# A nanobody against a bacterial nucleotidyltransferase

The starting design was a 119-residue nanobody set against a nucleotidyltransferase, or possibly one domain of it, from the Bacteroidota/Chlorobiota group. All structures and binding changes were predicted by computer, and none was measured in the lab.

Target: MVKKSIINTVKKYLKIIPPDLNVKRAFLFGSYAKGKEKEDSDIDIALVIDGMTDFFSTQMKLMRIRRKVDLRIEPHPIRENDFTEINPFAEEIQKSGIEITLN

Starting design: EVQLVESGGGLVQPGRSLTLSCAASGFTVGDDVMGWYRQAPGKQRELVAAIYGTLIRYADSVKGRFTISRDNAKNSIYLQMNSLRPEDTALYYCARIASDENGKPKMVWGQGTQVTVSS

Computed backbone of the complex, before any changes:
């Protein structure tokens, strides 16, 4: 069971992501989603993005945004076209992750 | 044209190490899901390790012994295989997950490089 404070932190982060990044879906995954987190664990957030042109520049923007919320946040941009069963990262996220509703 | 060329396989004794290389052309490895798969005789092809952006995943059977890495300047991925065991014997394939012309995902495979671990 994931703590409400973590869910609220993730939602706060998602609210400040610029709309022009075109985030379509978001998932909490990794140790926090599995309830296996330790004090030094990252809060892993998968961000499914339509039309992502460059992974590196997108990652840099997302890392800068986390500074306003929680430095434990580790954003992982994923192309929408790559978010399929054949992608082992997408498969794992869909299987064991927790989708966070975008508002 | 997308091409993946593996190298570095060979015959080694148990406990030894090998480094596999995969040179890519026709796309940028840093932008796509890349991985190493292996197929032993009579068995299905299985994921060994994958890399995508900052994400890395290993099969449970190789965790702690194998390391995947990417060199964007050489447009290549590598598999460092330490503490090799006879059960690691297989044909090792470099793979890219890509969309076809209709936007549907498919695996793109190299020709494979044989790793044989035997006394």
């Amino acid at each position: 069971m994931v703590k409400k404070s973590i869910i609220n932190t993730v939602k706060k982060y998602l609210k400040i992501i610029p709309p022009d990044l075109n985030v379509k879906r978001a998932f909490l995954f990794g140790s926090y989603a599995k309830g296996k987190e330790k004090e030094d664990s990252d809060i892993d957030i998968a961000l499914v993005i339509d039309g992502m042109t460059d992974f590196f520049s997108t990652q840099m923007k997302l890392m800068r945004i986390r500074r306003k919320v929680d430095l434990r946040i580790e954003p992982h941009p994923i192309r929408e076209n790559d978010f399929t069963e054949i992608n082992p990262f997408a498969e794992e996220i869909q299987k064991s992750g927790i989708e966070i509703t975008l508002n | 044209e997308v091409q993946l060329v593996e190298s570095g396989g060979g015959l080694v004794q148990p406990g030894r190490s090998l480094t596999l290389s995969c040179a890519a052309s026709g796309f940028t490895v840093g932008d796509d899901v890349m991985g190493w798969y292996r197929q032993a005789p009579g068995k299905q092809r299985e994921l060994v390790a994958a890399i995508y952006g900052t994400l890395i995943r290993y099969a449970d059977s190789v965790k702690g012994r194998f390391t995947i890495s990417r060199d964007n300047a050489k447009n290549s991925i590598y598999l460092q295989m330490n503490s090799l065991r006879p059960e690691d014997t297989a044909l090792y394939y470099c793979a890219r997950i890509a969309s076809d012309e209709n936007g549907k995902p498919k695996m793109v495979w190299g020709q494979g490089t044989q790793v044989t671990v035997s006394s």

Numbering is sequential along each chain, not by an antibody scheme. The binder's Val33, Ala50, Tyr52, Leu55 and Arg57 gathered around Phe89, on a target helix, while framework Leu47 met target Pro88. In CDR1, Asp31 and Asp32 faced target Arg79. In CDR3, Ile97, Pro105 and Met107 lay against Ile86, on a target loop.

## Step 1: Y52R+L55M

In CDR2, Tyr52 touched target Ile78 and Phe89 and hydrogen-bonded to target Asp82 and the Arg79 backbone. Its neighbour Leu55 met target Phe29, His76 and Phe89. Swapping both impaired predicted binding. No reliable pose emerged, and the pair alone could not show which swap mattered.

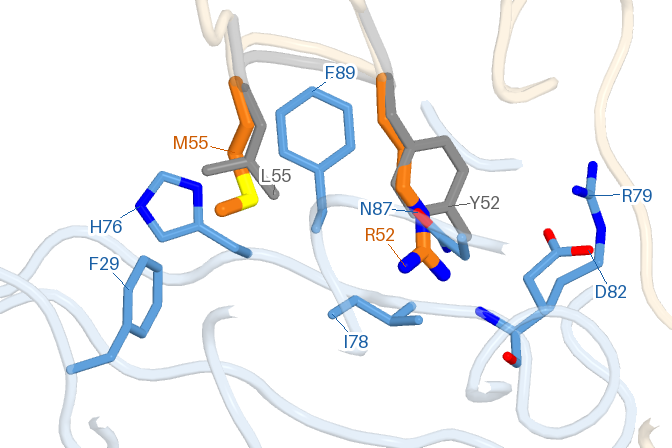
Y52R+L55M laid onto the earlier pose near target His76, Ile78 and Phe89, with old side chains gray, new ones orange and target residues blue. These views use one predicted model apiece and draw its polar contacts as dashes; the discussion ignores those that don't recur across predictions.

## Step 2: I51L

Ile51 in CDR2 only grazed target Phe89. Modelled binding was essentially unaffected by leucine, and the swap was not kept. Leucine was just as peripheral, though binder Tyr52 gained contact with target Phe55.

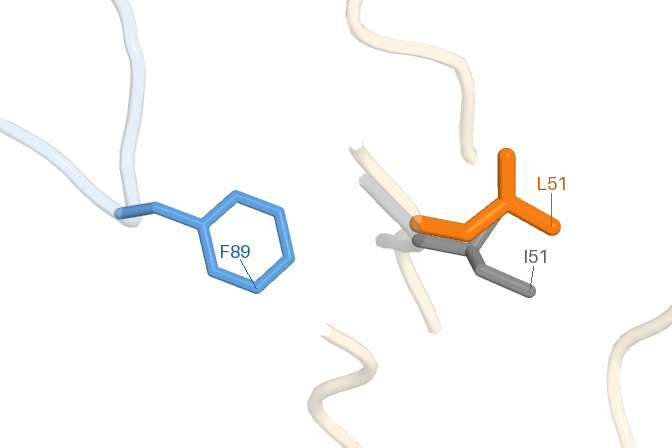
I51L beside target Phe89.

## Step 3: Y52S+L55K

The binder's Tyr52 and Leu55, both against target Phe89, became serine and lysine. The prediction was greatly impaired binding. The variant could not be placed with confidence, plausibly because a small polar group and a charge make poor cover for aromatic rings.

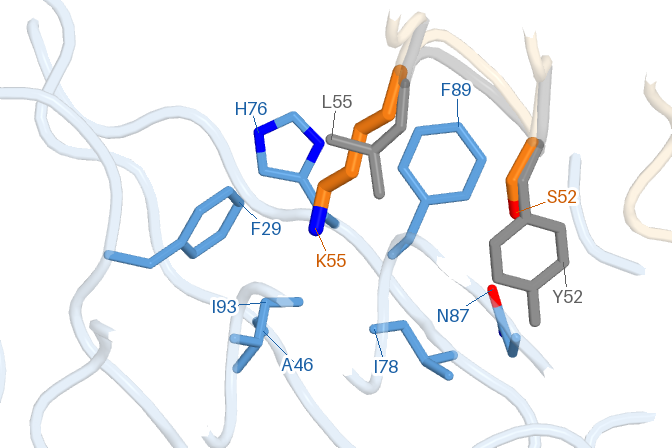
Y52S+L55K laid onto the earlier pose near target Phe29, His76 and Phe89.

## Step 4: A50V

Ala50 in CDR2, resting on target Phe89, was enlarged to valine. Predicted binding held, and alanine stayed. Valine still met that ring and binder Tyr52 reached target Phe55, but other binder residues lost contacts with target Thr84, Pro88 and Phe89, suggesting an even trade.

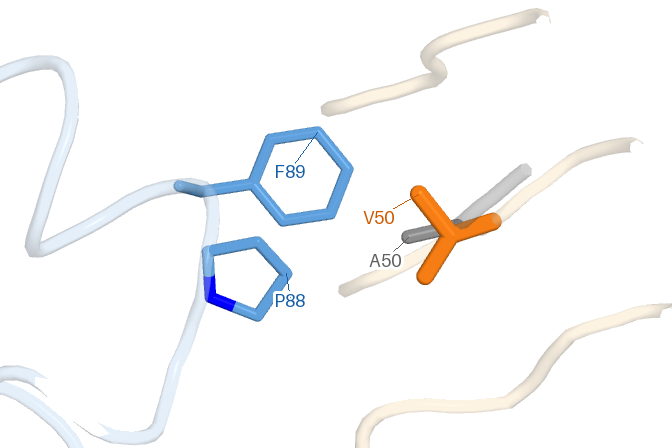
A50V beside target Pro88 and Phe89.

## Step 5: Y52E

Glutamate replaced binder Tyr52, whose ring lay against target Ile78 and Phe89. The swap was classed as strongly reducing predicted affinity. There was no dependable pose, but a carboxylate would probably be costly among hydrophobic groups and close to target Asp82.

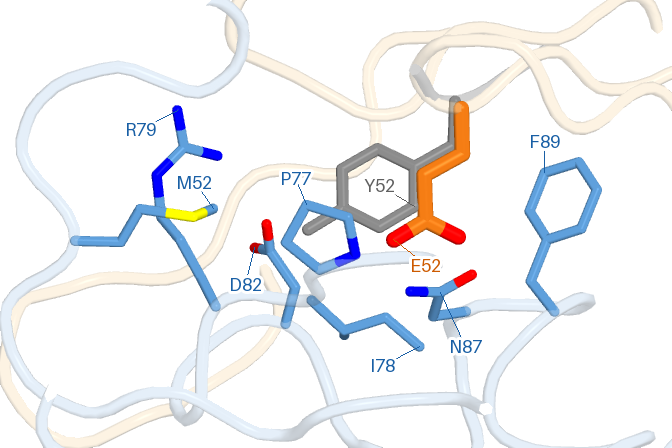
Y52E laid onto the earlier pose near target Ile78, Asp82 and Phe89.

## Step 6: I97L

Ile97 in CDR3 leaned on target Ile86. Swapping it for leucine hardly moved predicted binding, so the running best stood. Leucine touched target Asp82 and Asn87 as well as Ile86, but the wider reach brought no evident benefit.

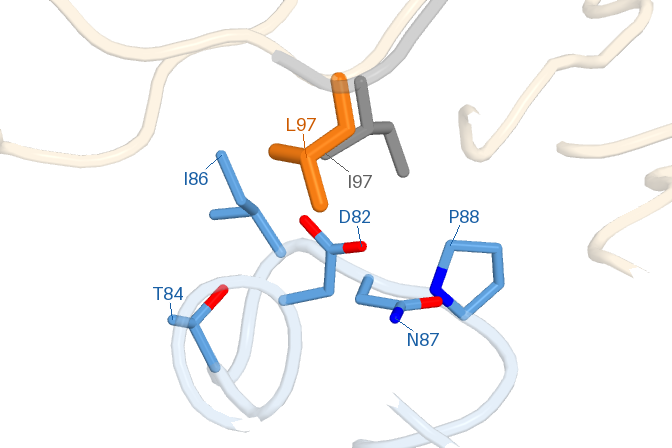
I97L among target Asp82, Ile86 and Asn87.

## Step 7: I97E

The same binder Ile97, against target Ile86, became glutamate. Modelled binding was sharply diminished, and no trustworthy pose was found. Since leucine was tolerated, the likely problem was placing a charge against a hydrophobic partner.

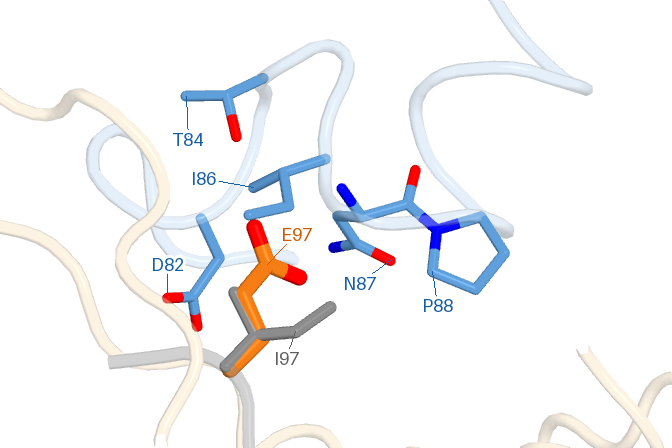
I97E laid onto the earlier pose near target Asp82 and Ile86.

## Step 8: Y52R

Arginine replaced binder Tyr52 at target Ile78 and Phe89, this time with binder Leu55 intact. The model gave impaired binding and no settled pose. This swap could therefore account for step 1 by itself, perhaps because a flexible, charged chain cannot fill the ring's place.

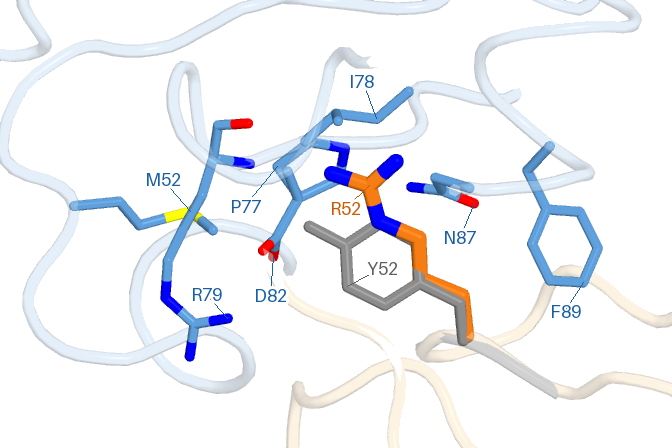
Y52R laid onto the earlier pose near target Ile78, Arg79 and Phe89.

## Step 9: I97V

Binder Ile97, a partner of target Ile86, was shortened to valine. Computed binding stayed level, and the swap was not carried forward. Valine preserved the contact, and binder Tyr52 picked up target Phe55. Hydrophobic character seemed to matter more here than exact shape.

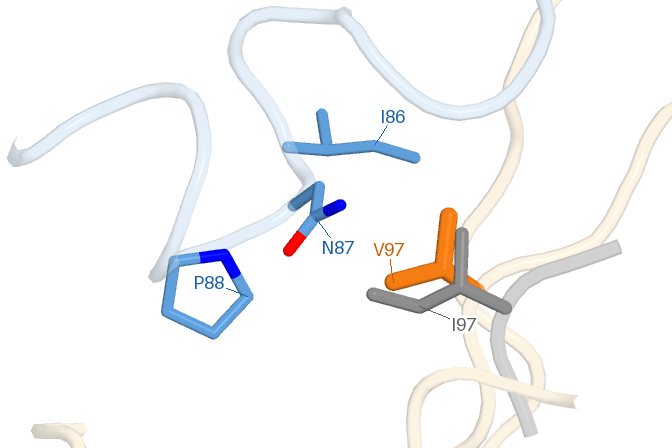
I97V beside target Ile86, Asn87 and Pro88.

## Step 10: K106L+M107N

In CDR3, Lys106 brushed target Ile86 and Met107 rested against it. The pair of swaps greatly enhanced predicted affinity and became the running best.

The new Leu106 had no persistent target contact, and Asn107 only skimmed target Ile86. Elsewhere, binder Val33 gained target Pro88. Binder Tyr52 gained target Phe55 and a hydrogen bond to the target Pro77 backbone, giving up its contact with target Ile78 and its bonds to Arg79 and Asp82. The benefit may have come indirectly, through a shift in seating, and neither swap could be credited alone.

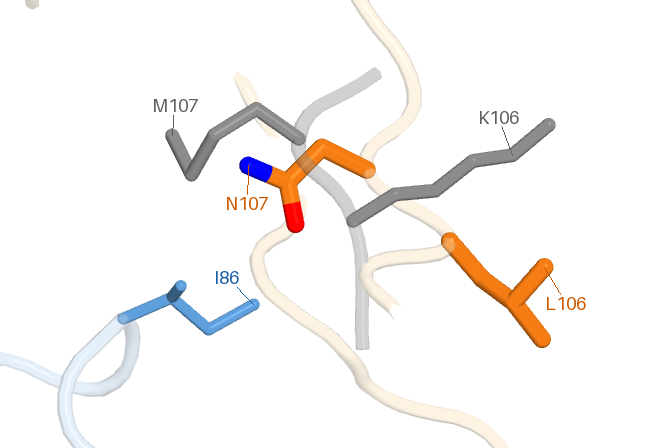
K106L+M107N near target Ile86.

## Step 11: D32Y

Asp32 in CDR1 formed a salt bridge with target Arg79. Swapping it for tyrosine improved predicted binding, and the swap joined the running best.

The ring lay against target Arg79. Binder Asp31 gained a hydrogen bond to the target Phe55 backbone and binder Tyr52 regained target Ile78, while binder Val33 lost target Pro88. An exposed salt bridge competes with water, so an aromatic face may have served this arginine better.

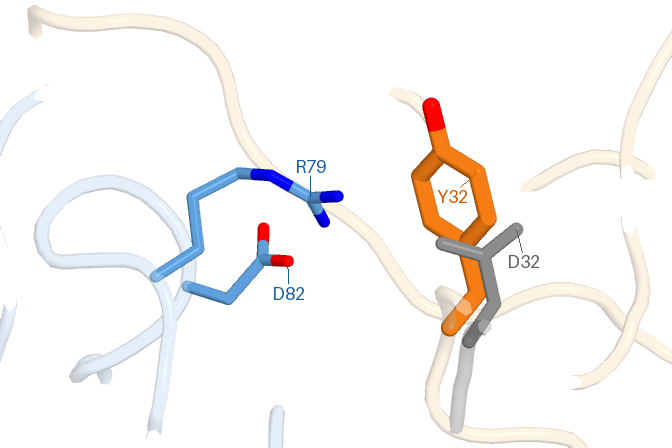
D32Y beside target Arg79 and Asp82.

## Step 12: L55S+E101D

Binder Leu55 covered target Phe29, His76 and Phe89, while Glu101 in CDR3 scarcely reached target Asn81. Predicted binding was much diminished by the two swaps. The new Asp101 hydrogen-bonded to target Asn81, but the serine kept only target Phe89, and binder Tyr52 lost target Ile78. Lost hydrophobic cover was the likelier cause, though neither swap was isolated.

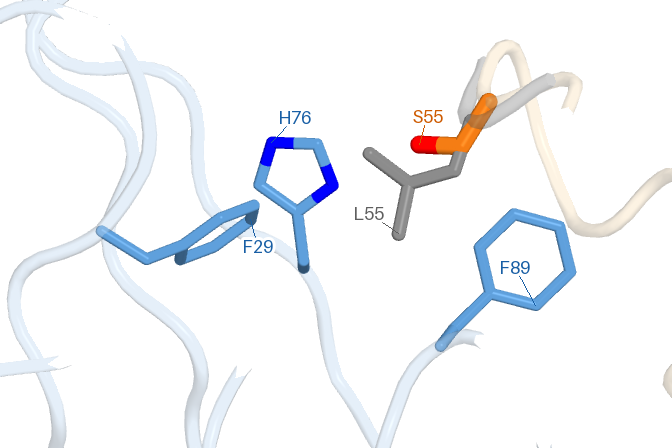
L55S facing target Phe29, His76 and Phe89.

## Step 13: D31Y+Y52A

Binder Asp31 hydrogen-bonded with target Phe55 and Arg79 but sat near the like charge of target Asp54. Binder Tyr52 now spanned target Phe55, Pro77, Ile78 and Phe89. The model returned far weaker binding for the pair.

The new Tyr31 hydrogen-bonded to target Asp54 and touched Phe55 and Phe56, whereas the alanine reached only target Phe89. Removing the charge repulsion apparently could not make up for the missing central ring.

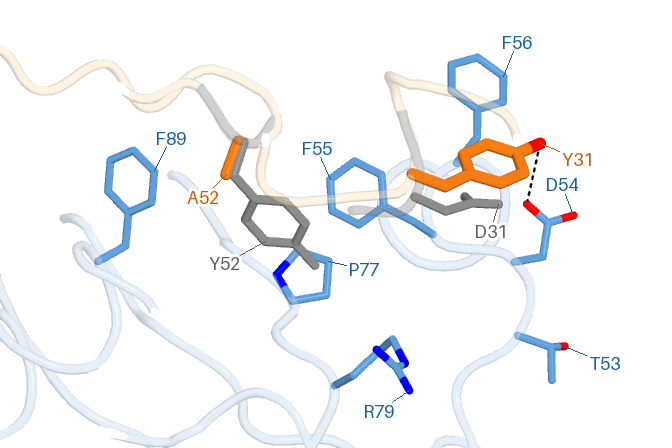
D31Y+Y52A with target Asp54, Phe55, Phe56 and Phe89.

## Step 14: N107P

Binder Asn107, at the fringe of target Ile86, became proline. Predicted binding held, and asparagine was retained. Proline made no lasting target contact, suggesting that the gain in step 10 did not require asparagine specifically.

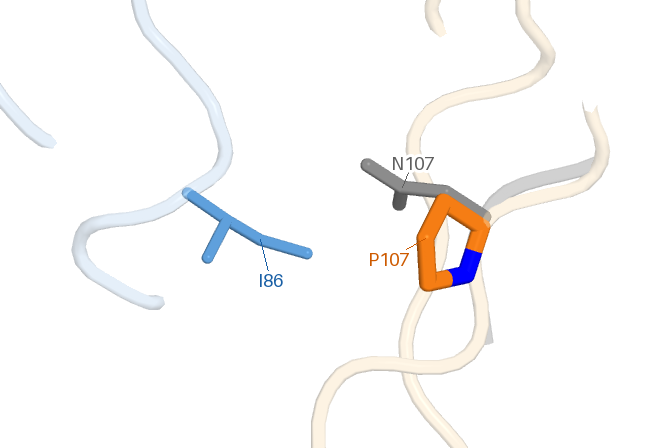
N107P near target Ile86.

## Step 15: Y52R+N107V

Binder Tyr52 lay between target Phe55 and Phe89, while binder Asn107 hardly met target Ile86. These swaps were classed as severely reducing predicted affinity, and the pose was uncertain. Arginine was the likely culprit, given step 8 and the tolerance for proline at position 107.

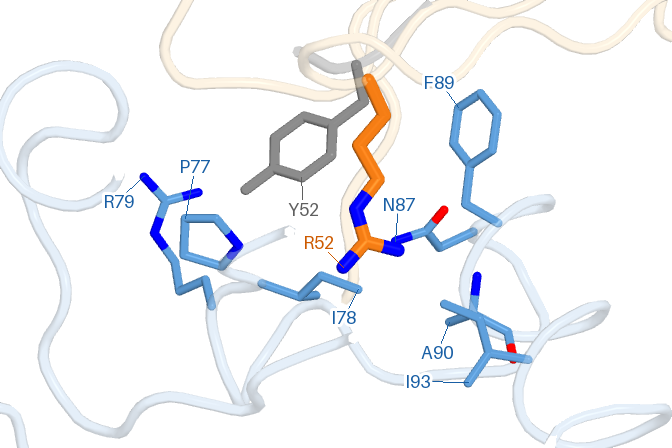
Y52R laid onto the earlier pose near target Pro77, Ile78 and Phe89.

## Step 16: R57L

Arg57 in CDR2 touched target Phe89, but no longer had its starting salt bridge to target Glu91. Leucine left predicted binding about the same and was not adopted. It met target Pro88 and Phe89, implying that the charge was dispensable in this pose.

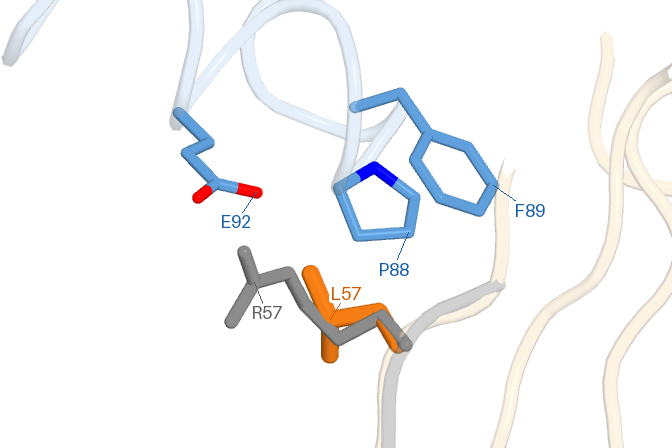
R57L beside target Pro88, Phe89 and Glu92.

## Step 17: R57Y

Binder Arg57, still against target Phe89, next became tyrosine. Modelled binding was largely unaffected, so arginine remained. Tyrosine also met target Pro88 and Phe89, and this position seemed to accept several side chains offering nonpolar surface.

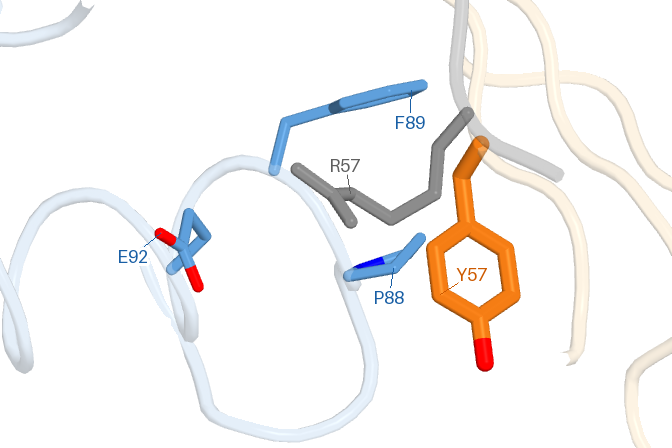
R57Y beside target Pro88, Phe89 and Glu92.

## Step 18: Y52I+G53M

Binder Tyr52 combined broad packing with a hydrogen bond to the target Pro77 backbone, while binder Gly53 just reached target Phe55. The computed result was heavily impaired binding.

Isoleucine kept target Phe55 and Phe89 but lost the strand residues Pro77 and Ile78, and methionine met target Phe55 and Gln59. In CDR1, Asp31 lost its bond to target Phe55 and Tyr32 left target Arg79. Hydrophobicity alone seemed unable to replace tyrosine, although filling in the glycine may also have disturbed the loop.

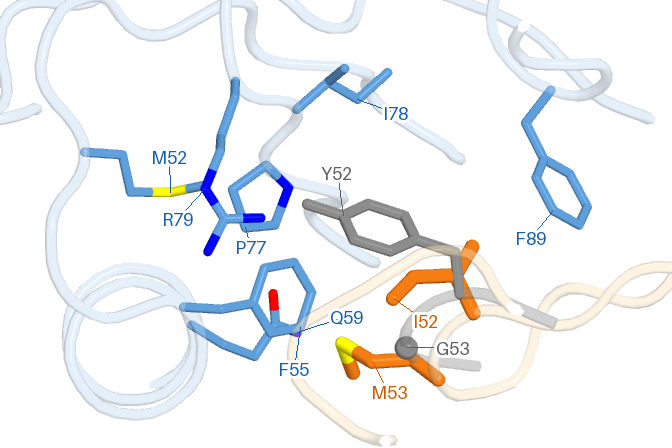
Y52I+G53M among target Phe55, Gln59, Pro77 and Phe89.

## Step 19: S99I+P105Y

In CDR3, Ser99 hydrogen-bonded to target Thr84 and, through its backbone, to target Asp82, while Pro105 sat against target Ile86. Predicted binding worsened greatly with the swaps.

Isoleucine touched target Thr84 and Ile86 without either hydrogen bond, the new tyrosine kept target Ile86, and binder Tyr32 lost target Arg79. Either the missing bonds or the loss of proline's stiffness could have been responsible.

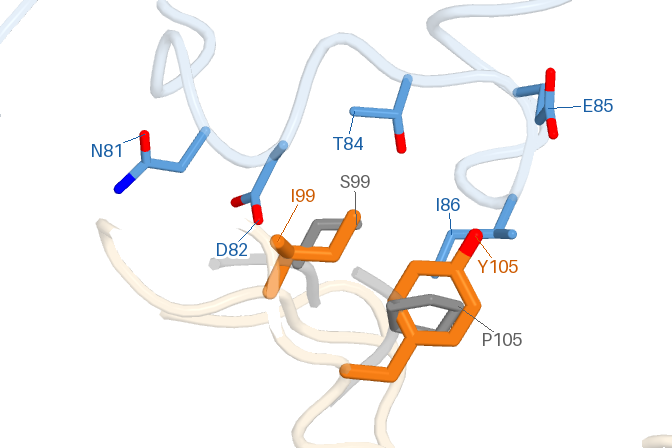
S99I+P105Y near target Asp82, Thr84 and Ile86.

## D32Y+K106L+M107N and the target's preferences

The best design overall came from step 11. Its predicted binding was far better than that of the start, and its interface was modelled with confidence.

Final design: EVQLVESGGGLVQPGRSLTLSCAASGFTVGDYVMGWYRQAPGKQRELVAAIYGTLIRYADSVKGRFTISRDNAKNSIYLQMNSLRPEDTALYYCARIASDENGKPLNVWGQGTQVTVSS

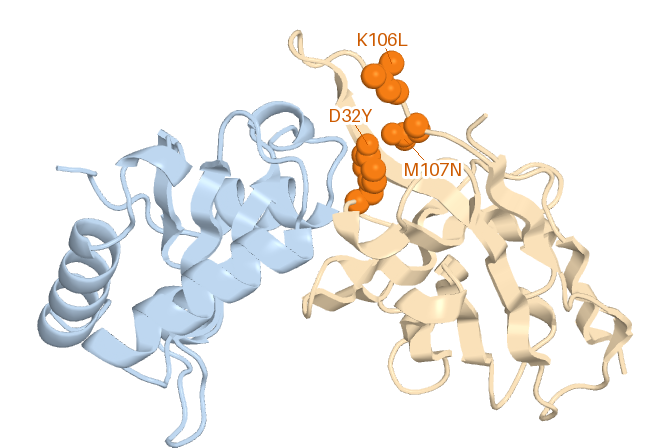
The whole final complex, with the target pale blue, the binder pale orange and the side chains of D32Y+K106L+M107N as orange spheres.

The predictions favored a binder that enclosed target Phe89 and reached the adjoining strand. Tyrosine at binder position 52 appeared central, supplying both a broad ring and a hydrogen bond to the target backbone, and every variant lacking it fared worse. Leucine at 55 extended the cover to target Phe29 and His76, though it was never swapped alone. At 32, tyrosine was preferred to aspartate against target Arg79.

In CDR3, the predictions favored an aliphatic residue at 97 against target Ile86, together with the binder's Leu106 and Asn107, where proline served about as well as asparagine. Binder positions 50, 51 and 57 tolerated the swaps tried without gain. The changes to avoid were charge at 52 or 97, small polar or charged residues at 55, and replacing binder Ser99 and Pro105 together with bulky side chains.